Case Study: A Minibinder Against the RelE Toxin

The target is the addiction module toxin RelE from Candidatus Yonathbacteria; the sequence shown may be one domain of it.

Target sequence: MYELAFAKSFRTSIKRLSQSKDSRIISARLEVVVESIRQRKTIDRKYKDHALRGEYLGYRECHIKPDVLLLYEVDEQMLLVTLVNIGSHSELFGS

Starting binder, a minibinder of 87 residues: MTFLERAEAHADRGMYFIGPGPLADLFAALHAGDLDAARRALRRSGGRRTLRRMRRVARSPRFDVDEAFEENLARLEEEVEEEEEEQ

Here is the predicted structure of the unmutated complex.
Amino acid sequence: MYELAFAKSFRTSIKRLSQSKDSRIISARLEVVVESIRQRKTIDRKYKDHALRGEYLGYRECHIKPDVLLLYEVDEQMLLVTLVNIGSHSELFGS
Amino acid sequence: MTFLERAEAHADRGMYFIGPGPLADLFAALHAGDLDAARRALRRSGGRRTLRRMRRVARSPRFDVDEAFEENLARLEEEVEEEEEEQ
Repeated sequence: MYELAFAKSFRTSIKRLSQSKDSRIISARLEVVVESIRQRKTIDRKYKDHALRGEYLGYRECHIKPDVLLLYEVDEQMLLVTLVNIGSHSELFGS
Repeated sequence: MTFLERAEAHADRGMYFIGPGPLADLFAALHAGDLDAARRALRRSGGRRTLRRMRRVARSPRFDVDEAFEENLARLEEEVEEEEEEQ
């Protein structure tokens, strides 16, 4: 349904995560979550998907692991999901 | 190939899209400077709609495109407009 893009900040974070010990479980969970988003399906509740507020209005986040958050946005007019970034709360939001 | 492996491979090539889809095909063609491939990608898709989507991608701060990419995208936009005016 949606096409999938990743932002340049996501590209940078992926290089770091692909070298981590957790890369296999992160990759497997990303596959499941991203496919659910692309197909407009409900993301499993364990990933705690939700919309952000305030200065991050328009973004969504979900928890791949307790401190590995996926930041993304959906553009319904373009039928595009953009993976904006991934990382810890402090890496994404500055503390 | 896992999701992270696919994403990393695309990142290493300067790519932003993980296919399948018309944006992925068009981006890859424009990134390679292959206008024939770009025209084929447009014929397989919605043409003008796909170009409008790619224009928004090229203008977004989330993605980096160079001058050659921009010039080729503009050329394709011009070609599609001319074709529609002839109908």

All structures and outcomes here are computed, not measured: each effect comes from comparing how a structure prediction model rates the interface with and without the change.

Trial 1. T2S, when placed in the starting design, the first incumbent, leaves predicted binding to the target where it was. Binder residue 2 lies in the loop before helix 1, where Thr2 hydrogen-bonds to target Ser27. Ser2 keeps that bond. The two side chains share a hydroxyl and differ by one methyl group, which probably matters little here. The incumbent stays, with Thr2.

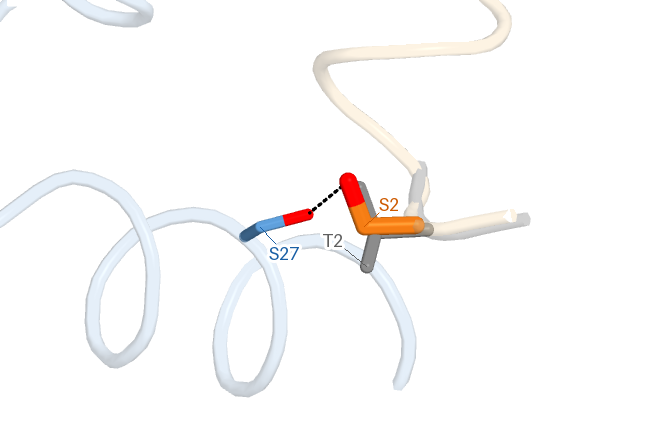
Close-up of T2S beside target Ser27, with the old side chain in gray, the new one in orange and the target in blue. The close-ups each come from a single predicted structure, whose polar contacts are dashed; a bond that most other predictions lack is treated as absent in the text.

Trial 2. For H10A, the model expects binding to rise. Binder residue 10 is on helix 1, and His10 rests against target Phe6. Ala10 still touches Phe6 with a much smaller, nonpolar side chain. Elsewhere, binder Leu4 gives up contacts with target Ile26 and Leu30, and binder Ala7 gives up Ile14, so the contact list alone does not account for the gain. A small side chain may simply suit this spot better. H10A is carried forward, and the design containing it becomes the incumbent.

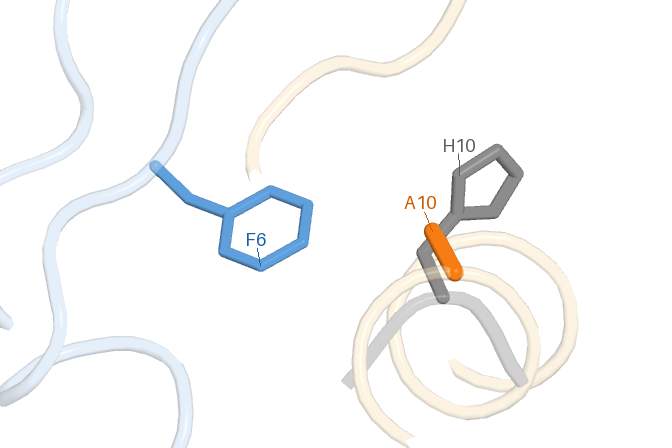
Close-up of H10A, with target Phe6 drawn.

Trial 3. For the F17Y variant, the predicted binding affinity declines by a large margin. Binder Phe17, in the loop after helix 1, sits against target Ala5. Tyr17 makes only slight contact with target Leu4 and Ala5, and the neighboring binder Ile18 loses both its backbone-to-backbone hydrogen bond with Leu4 and its packing there. The likely reason is polarity: tyrosine brings a hydroxyl into a nonpolar setting. New contacts from binder Phe3 and Ala7 to Phe6 do not make up for this. The incumbent keeps Phe17.

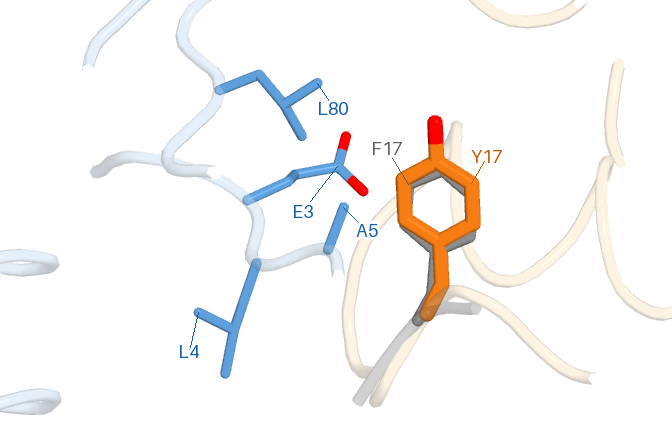
Close-up of F17Y, with target Glu3, Leu4, Ala5 and Leu80 drawn.

Trial 4. If Y16F is introduced, the predicted verdict for binding is impairment. Binder Tyr16, in the same loop, shares a backbone-to-backbone hydrogen bond with target Phe6, lies against Lys8 and Arg11, and hydrogen-bonds to Arg11. Phe16 retains only the backbone bond to Phe6. Phenylalanine lacks tyrosine's hydroxyl, and that lost polarity beside two charged residues plausibly explains the decline. A new salt bridge from binder Asp12 to target Lys15 does not offset it. Tyr16 stays in the incumbent.

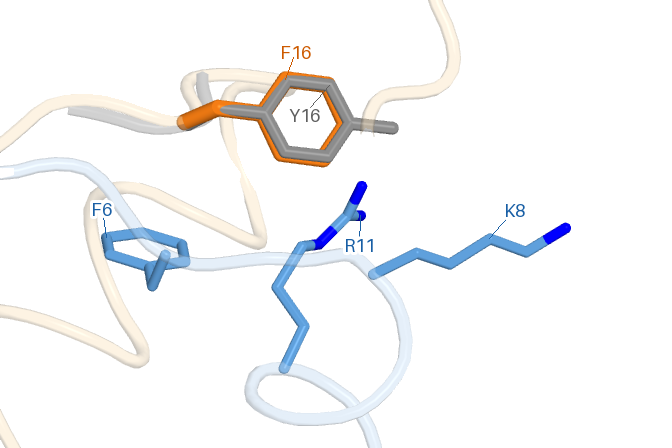
Close-up of Y16F, with target Phe6, Lys8 and Arg11 drawn.

Trial 5. P61L, when placed in the incumbent, shifts predicted binding to the target unfavorably, and by a large margin. Binder Pro61 sits in the loop after helix 4, with little more than a graze against target Lys8. Leu61 gains a backbone-to-backbone hydrogen bond with Lys8, yet binder Arg53 loses its salt bridge with target Glu3 and its hydrogen bond to the backbone of Met78. Those losses may contribute, but the contacts do not fully explain so large an effect. The incumbent keeps Pro61.

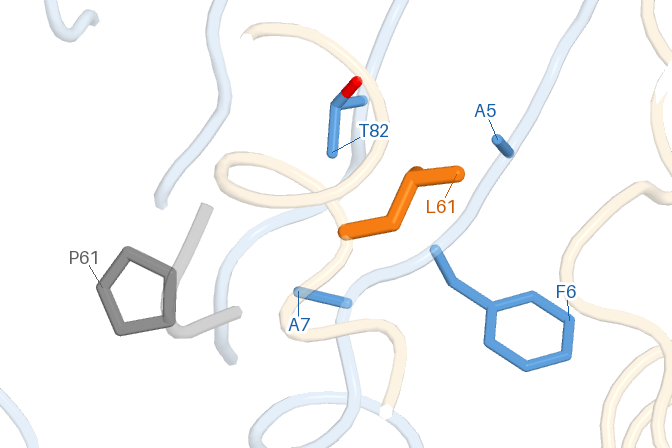
Close-up of P61L, the old binder laid onto the new pose, with target Ala5, Phe6, Ala7 and Thr82 drawn.

Trial 6. For A24I, the model expects binding to fall. Binder Ala24 is on helix 2, where its backbone hydrogen-bonds to target Glu3. With Ile24 that bond is gone and only a slight contact with Glu3 remains. Isoleucine is much bulkier than alanine, and the extra size probably disturbs the close approach of the backbone. The incumbent keeps Ala24.

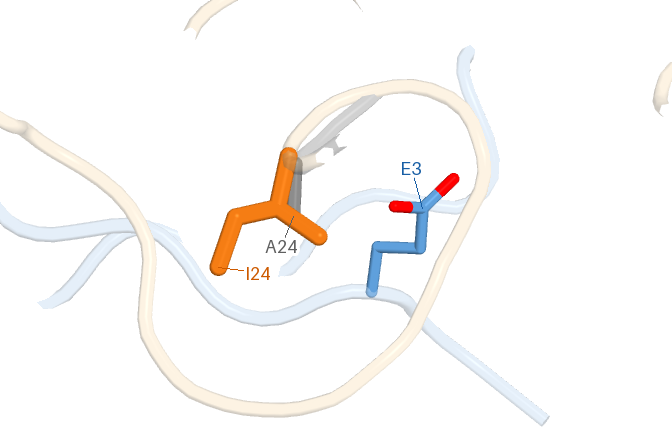
Close-up of A24I, with target Glu3 drawn.

Trial 7. For the L23H variant, the predicted binding affinity declines sharply. Binder Leu23, next to Ala24 on helix 2, packs against target Glu3 and hydrogen-bonds to it through its backbone. His23 still packs there, but the backbone bond disappears, as do the one from Ala24 and the salt bridge from binder Arg53, all of them to Glu3. Exchanging a greasy side chain for a polar ring seems to loosen this corner of the interface. The incumbent keeps Leu23.

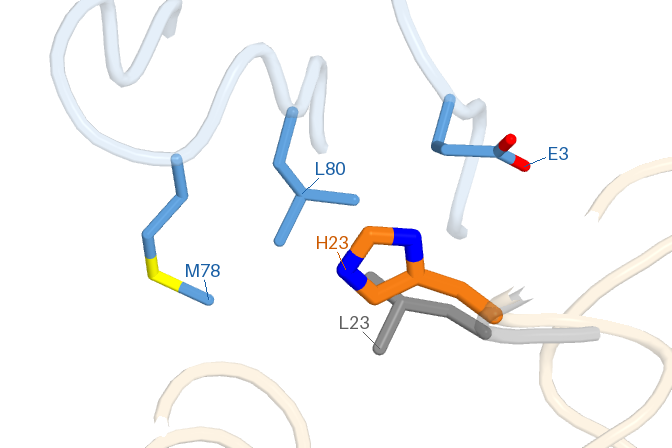
Close-up of L23H, with target Glu3, Met78 and Leu80 drawn.

Trial 8. If I18Q is introduced, the predicted verdict for binding is impairment. Binder Ile18, in the loop after helix 1, pairs backbone to backbone with target Leu4 and packs against Leu4 and Phe6. Gln18 keeps all of these contacts. What changes lies elsewhere: binder Phe3 loses its backbone hydrogen bond to target Ser27, and Ala10 loses Phe6. A polar amide is probably a poorer partner for leucine and phenylalanine than a hydrocarbon side chain. The incumbent keeps Ile18.

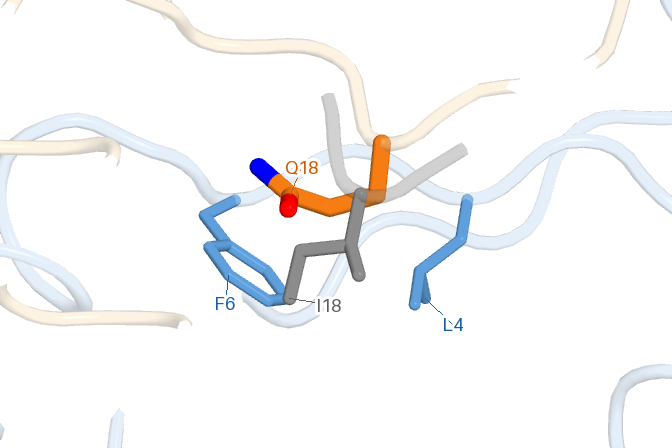
Close-up of I18Q, with target Leu4 and Phe6 drawn.

Trial 9. I18V, when placed in the incumbent, shifts predicted binding to the target unfavorably. The position is the one just described, and Val18 again keeps the backbone pairing with target Leu4 and the packing on Leu4 and Phe6. Binder Leu4, however, loses its contact with target Ser23 and its backbone hydrogen bond to Ser27. Valine is nonpolar but one carbon smaller than isoleucine, so it may fill the space less well. The incumbent still carries Ile18.

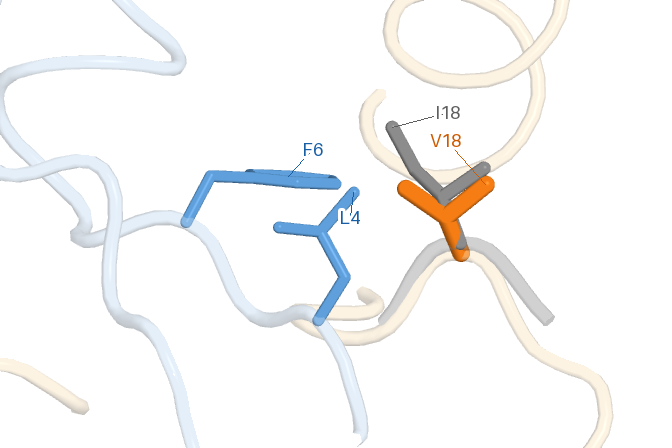
Close-up of I18V, with target Leu4 and Phe6 drawn.

Trial 10. For L4Q, the model expects binding to fall a long way. Binder Leu4, on helix 1, packs against target Ile14, Ser23 and Ser27, and its backbone hydrogen-bonds to Ser27. Gln4 touches Ile14 and Ser18 instead, and its side chain hydrogen-bonds to the backbone of Ile14. The backbone bond to Ser27 is lost, and binder Tyr16 lets go of target Arg11. One new polar bond appears not to repay the loss of a nonpolar side chain. The incumbent keeps Leu4.

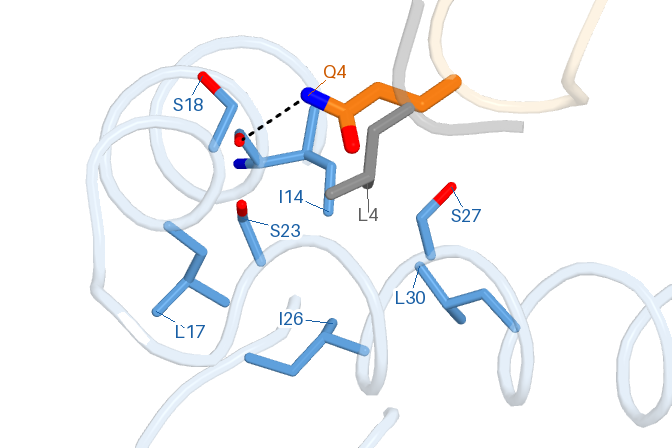
Close-up of L4Q, with target Ile14, Leu17, Ser18, Ser23, Ile26, Ser27 and Leu30 drawn.

Trial 11. For the M15Q variant, the predicted binding affinity holds steady. Binder Met15 lies in the loop at the end of helix 1 and makes only passing contact with target Phe6 and Arg11. Gln15 keeps a slight touch on Phe6 alone. With so little contact to begin with, the change in polarity probably has little to act on. The incumbent stays, with Met15.

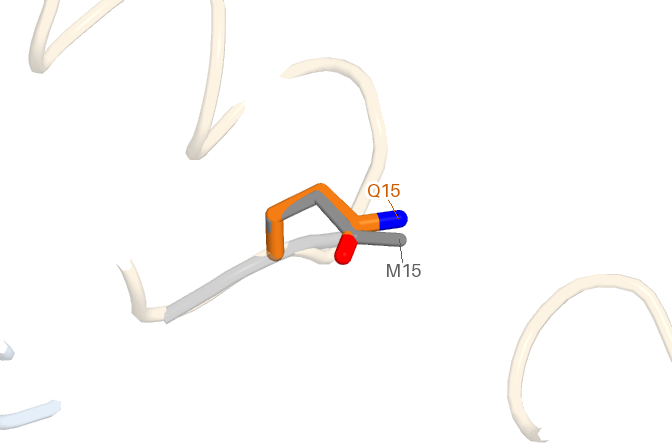
Close-up of M15Q, where no target residue is close enough to be drawn.

Trial 12. If D64H is introduced, the predicted verdict for binding is impairment. Binder Asp64, in the loop after helix 4, packs against target Lys8 and forms a salt bridge with it. His64 only skims Lys8, and the salt bridge is gone. Charge offers the natural explanation: histidine has no negative charge to set against the positive lysine. The incumbent keeps Asp64.

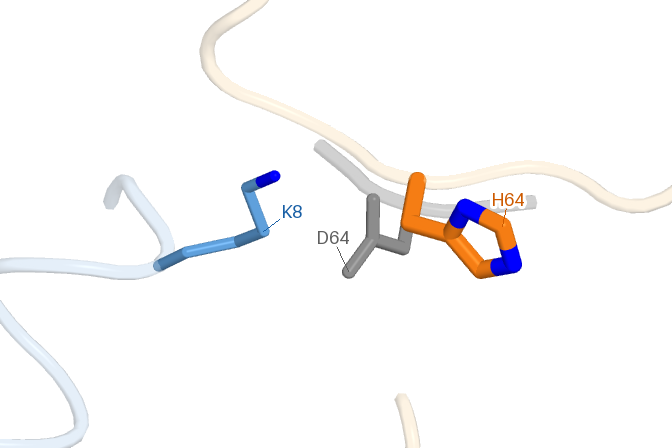
Close-up of D64H, with target Lys8 drawn.

Trial 13. A10W, when placed in the incumbent, shifts predicted binding to the target unfavorably. This change returns to helix 1 and replaces the alanine carried forward from H10A. Ala10 rests against target Phe6, whereas Trp10 has no steady contact with the target at all. Binder Phe3 also loses touch with target Phe10 and Leu83. Tryptophan is probably too large for a place where alanine fits. The incumbent keeps Ala10.

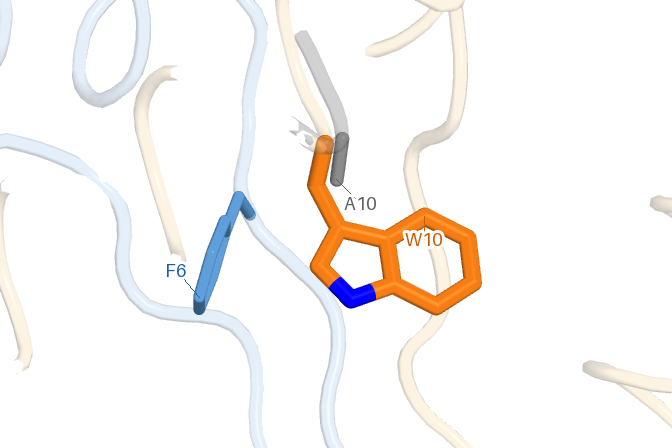
Close-up of A10W, with target Phe6 drawn.

Trial 14. For A7V, the model expects binding to rise. Binder Ala7, on helix 1, has only light contact with target Phe6 and Ile14. Val7 packs against Phe6 and Phe10. Binder Tyr16 gains Phe6 but loses its packing and hydrogen bond with target Arg11. The larger nonpolar side chain probably offers more surface to the two phenylalanines, enough to outweigh what Tyr16 gives up. A7V is carried forward alongside H10A, and the design with both becomes the incumbent.

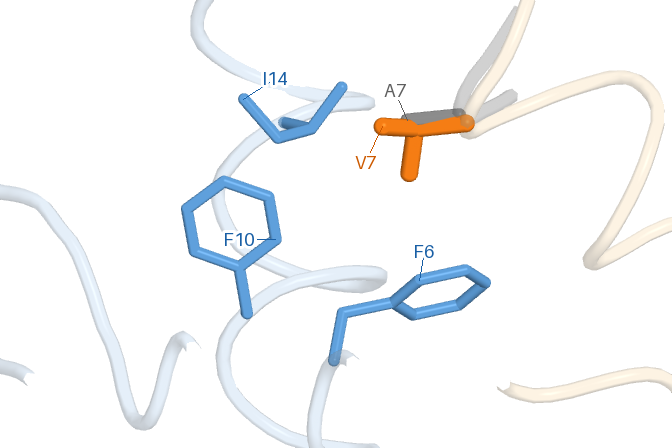
Close-up of A7V, with target Phe6, Phe10 and Ile14 drawn.

Trial 15. For the R6K variant, the predicted binding affinity holds steady. Binder Arg6, on helix 1, forms a salt bridge with target Glu31, and Lys6 forms one too. Both side chains are long and positively charged, which is probably what this position needs. The incumbent stays, with Arg6.

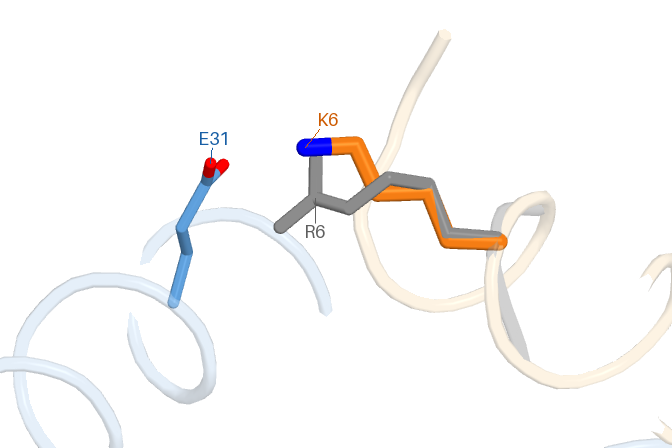
Close-up of R6K, with target Glu31 drawn.

Trial 16. If E8N is introduced, the predicted verdict for binding is no change. Binder Glu8, on helix 1, packs against target Ile14 and hydrogen-bonds to Ser18. Asn8 keeps the hydrogen bond but gives up Ile14. Nearby, binder Asp12 gains a salt bridge with target Lys15, which may help balance the loss. The incumbent keeps Glu8.

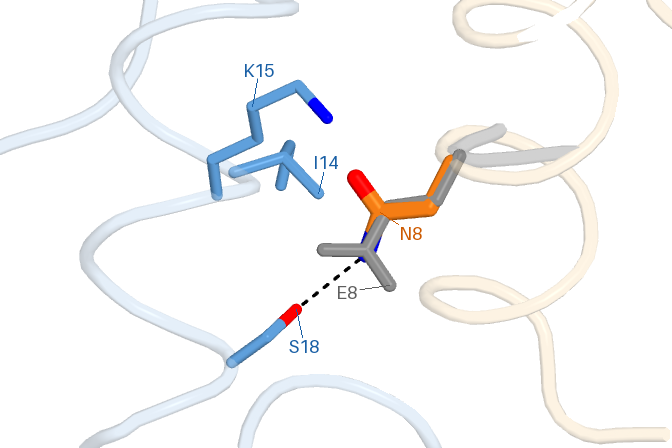
Close-up of E8N, with target Ile14, Lys15 and Ser18 drawn.

Trial 17. E8L, when placed in the incumbent, leaves predicted binding to the target where it was. Leu8 loses the hydrogen bond to target Ser18 but packs against Ile14 and Lys15. Nonpolar contact seems to stand in for the polar bond, leaving no net effect. The incumbent keeps Glu8.

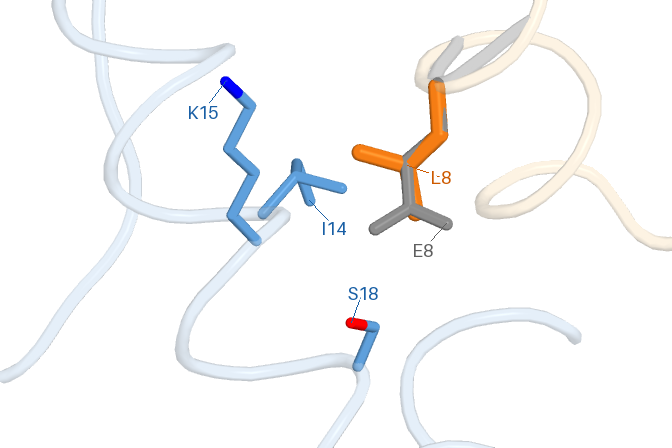
Close-up of E8L, with target Ile14, Lys15 and Ser18 drawn.

The best design overall is therefore the start with A7V/H10A. It is predicted to bind far better than the starting design, and its modelled interface is a confident one.

Final binder: MTFLERVEAAADRGMYFIGPGPLADLFAALHAGDLDAARRALRRSGGRRTLRRMRRVARSPRFDVDEAFEENLARLEEEVEEEEEEQ

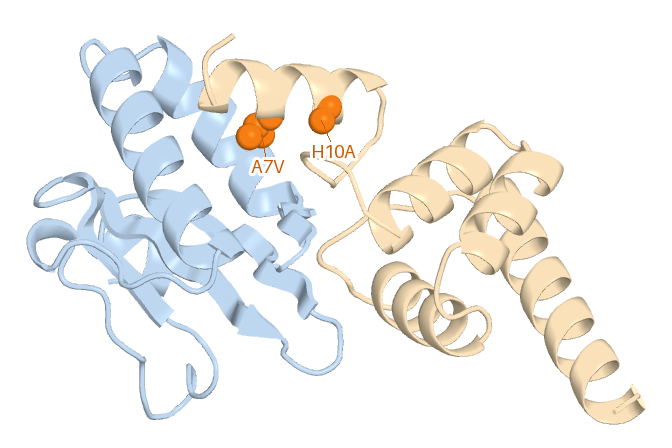
The whole final complex, with the target in pale blue, the binder in pale orange and the side chains that differ from the start as orange spheres.

What this target wants from a binder

The predictions favor a nonpolar core. On helix 1, binder position 4 calls for leucine, facing target Ile14 and the serines around it, and glutamine costs a great deal. Position 7 gains from valine over alanine beside Phe6 and Phe10. Position 10 favors alanine over both histidine and tryptophan, so bulk is best avoided there.

The loop that follows runs along target residues Leu4 to Phe6. It favors Tyr16 with its hydroxyl, Phe17 without one, and Ile18, which neither a polar side chain nor a slightly smaller one replaces well. On helix 2, Leu23 should stay nonpolar and Ala24 small, preserving the backbone bonds to Glu3. Pro61 is also best kept, though the reason is less clear.

Charge matters at the edges. Position 6 needs a positive side chain for target Glu31, and arginine and lysine serve equally. Position 64 favors aspartate for Lys8. Binder Arg56 and Arg62 form modelled salt bridges with Asp75 and Glu73, but no trial tests them.

Positions 2, 8 and 15 tolerate the changes tried, so they offer freedom more than gain. In short, the predictions favor matching nonpolar surface with nonpolar side chains of the right size, answering each charge with its opposite, and avoiding polar groups in the core.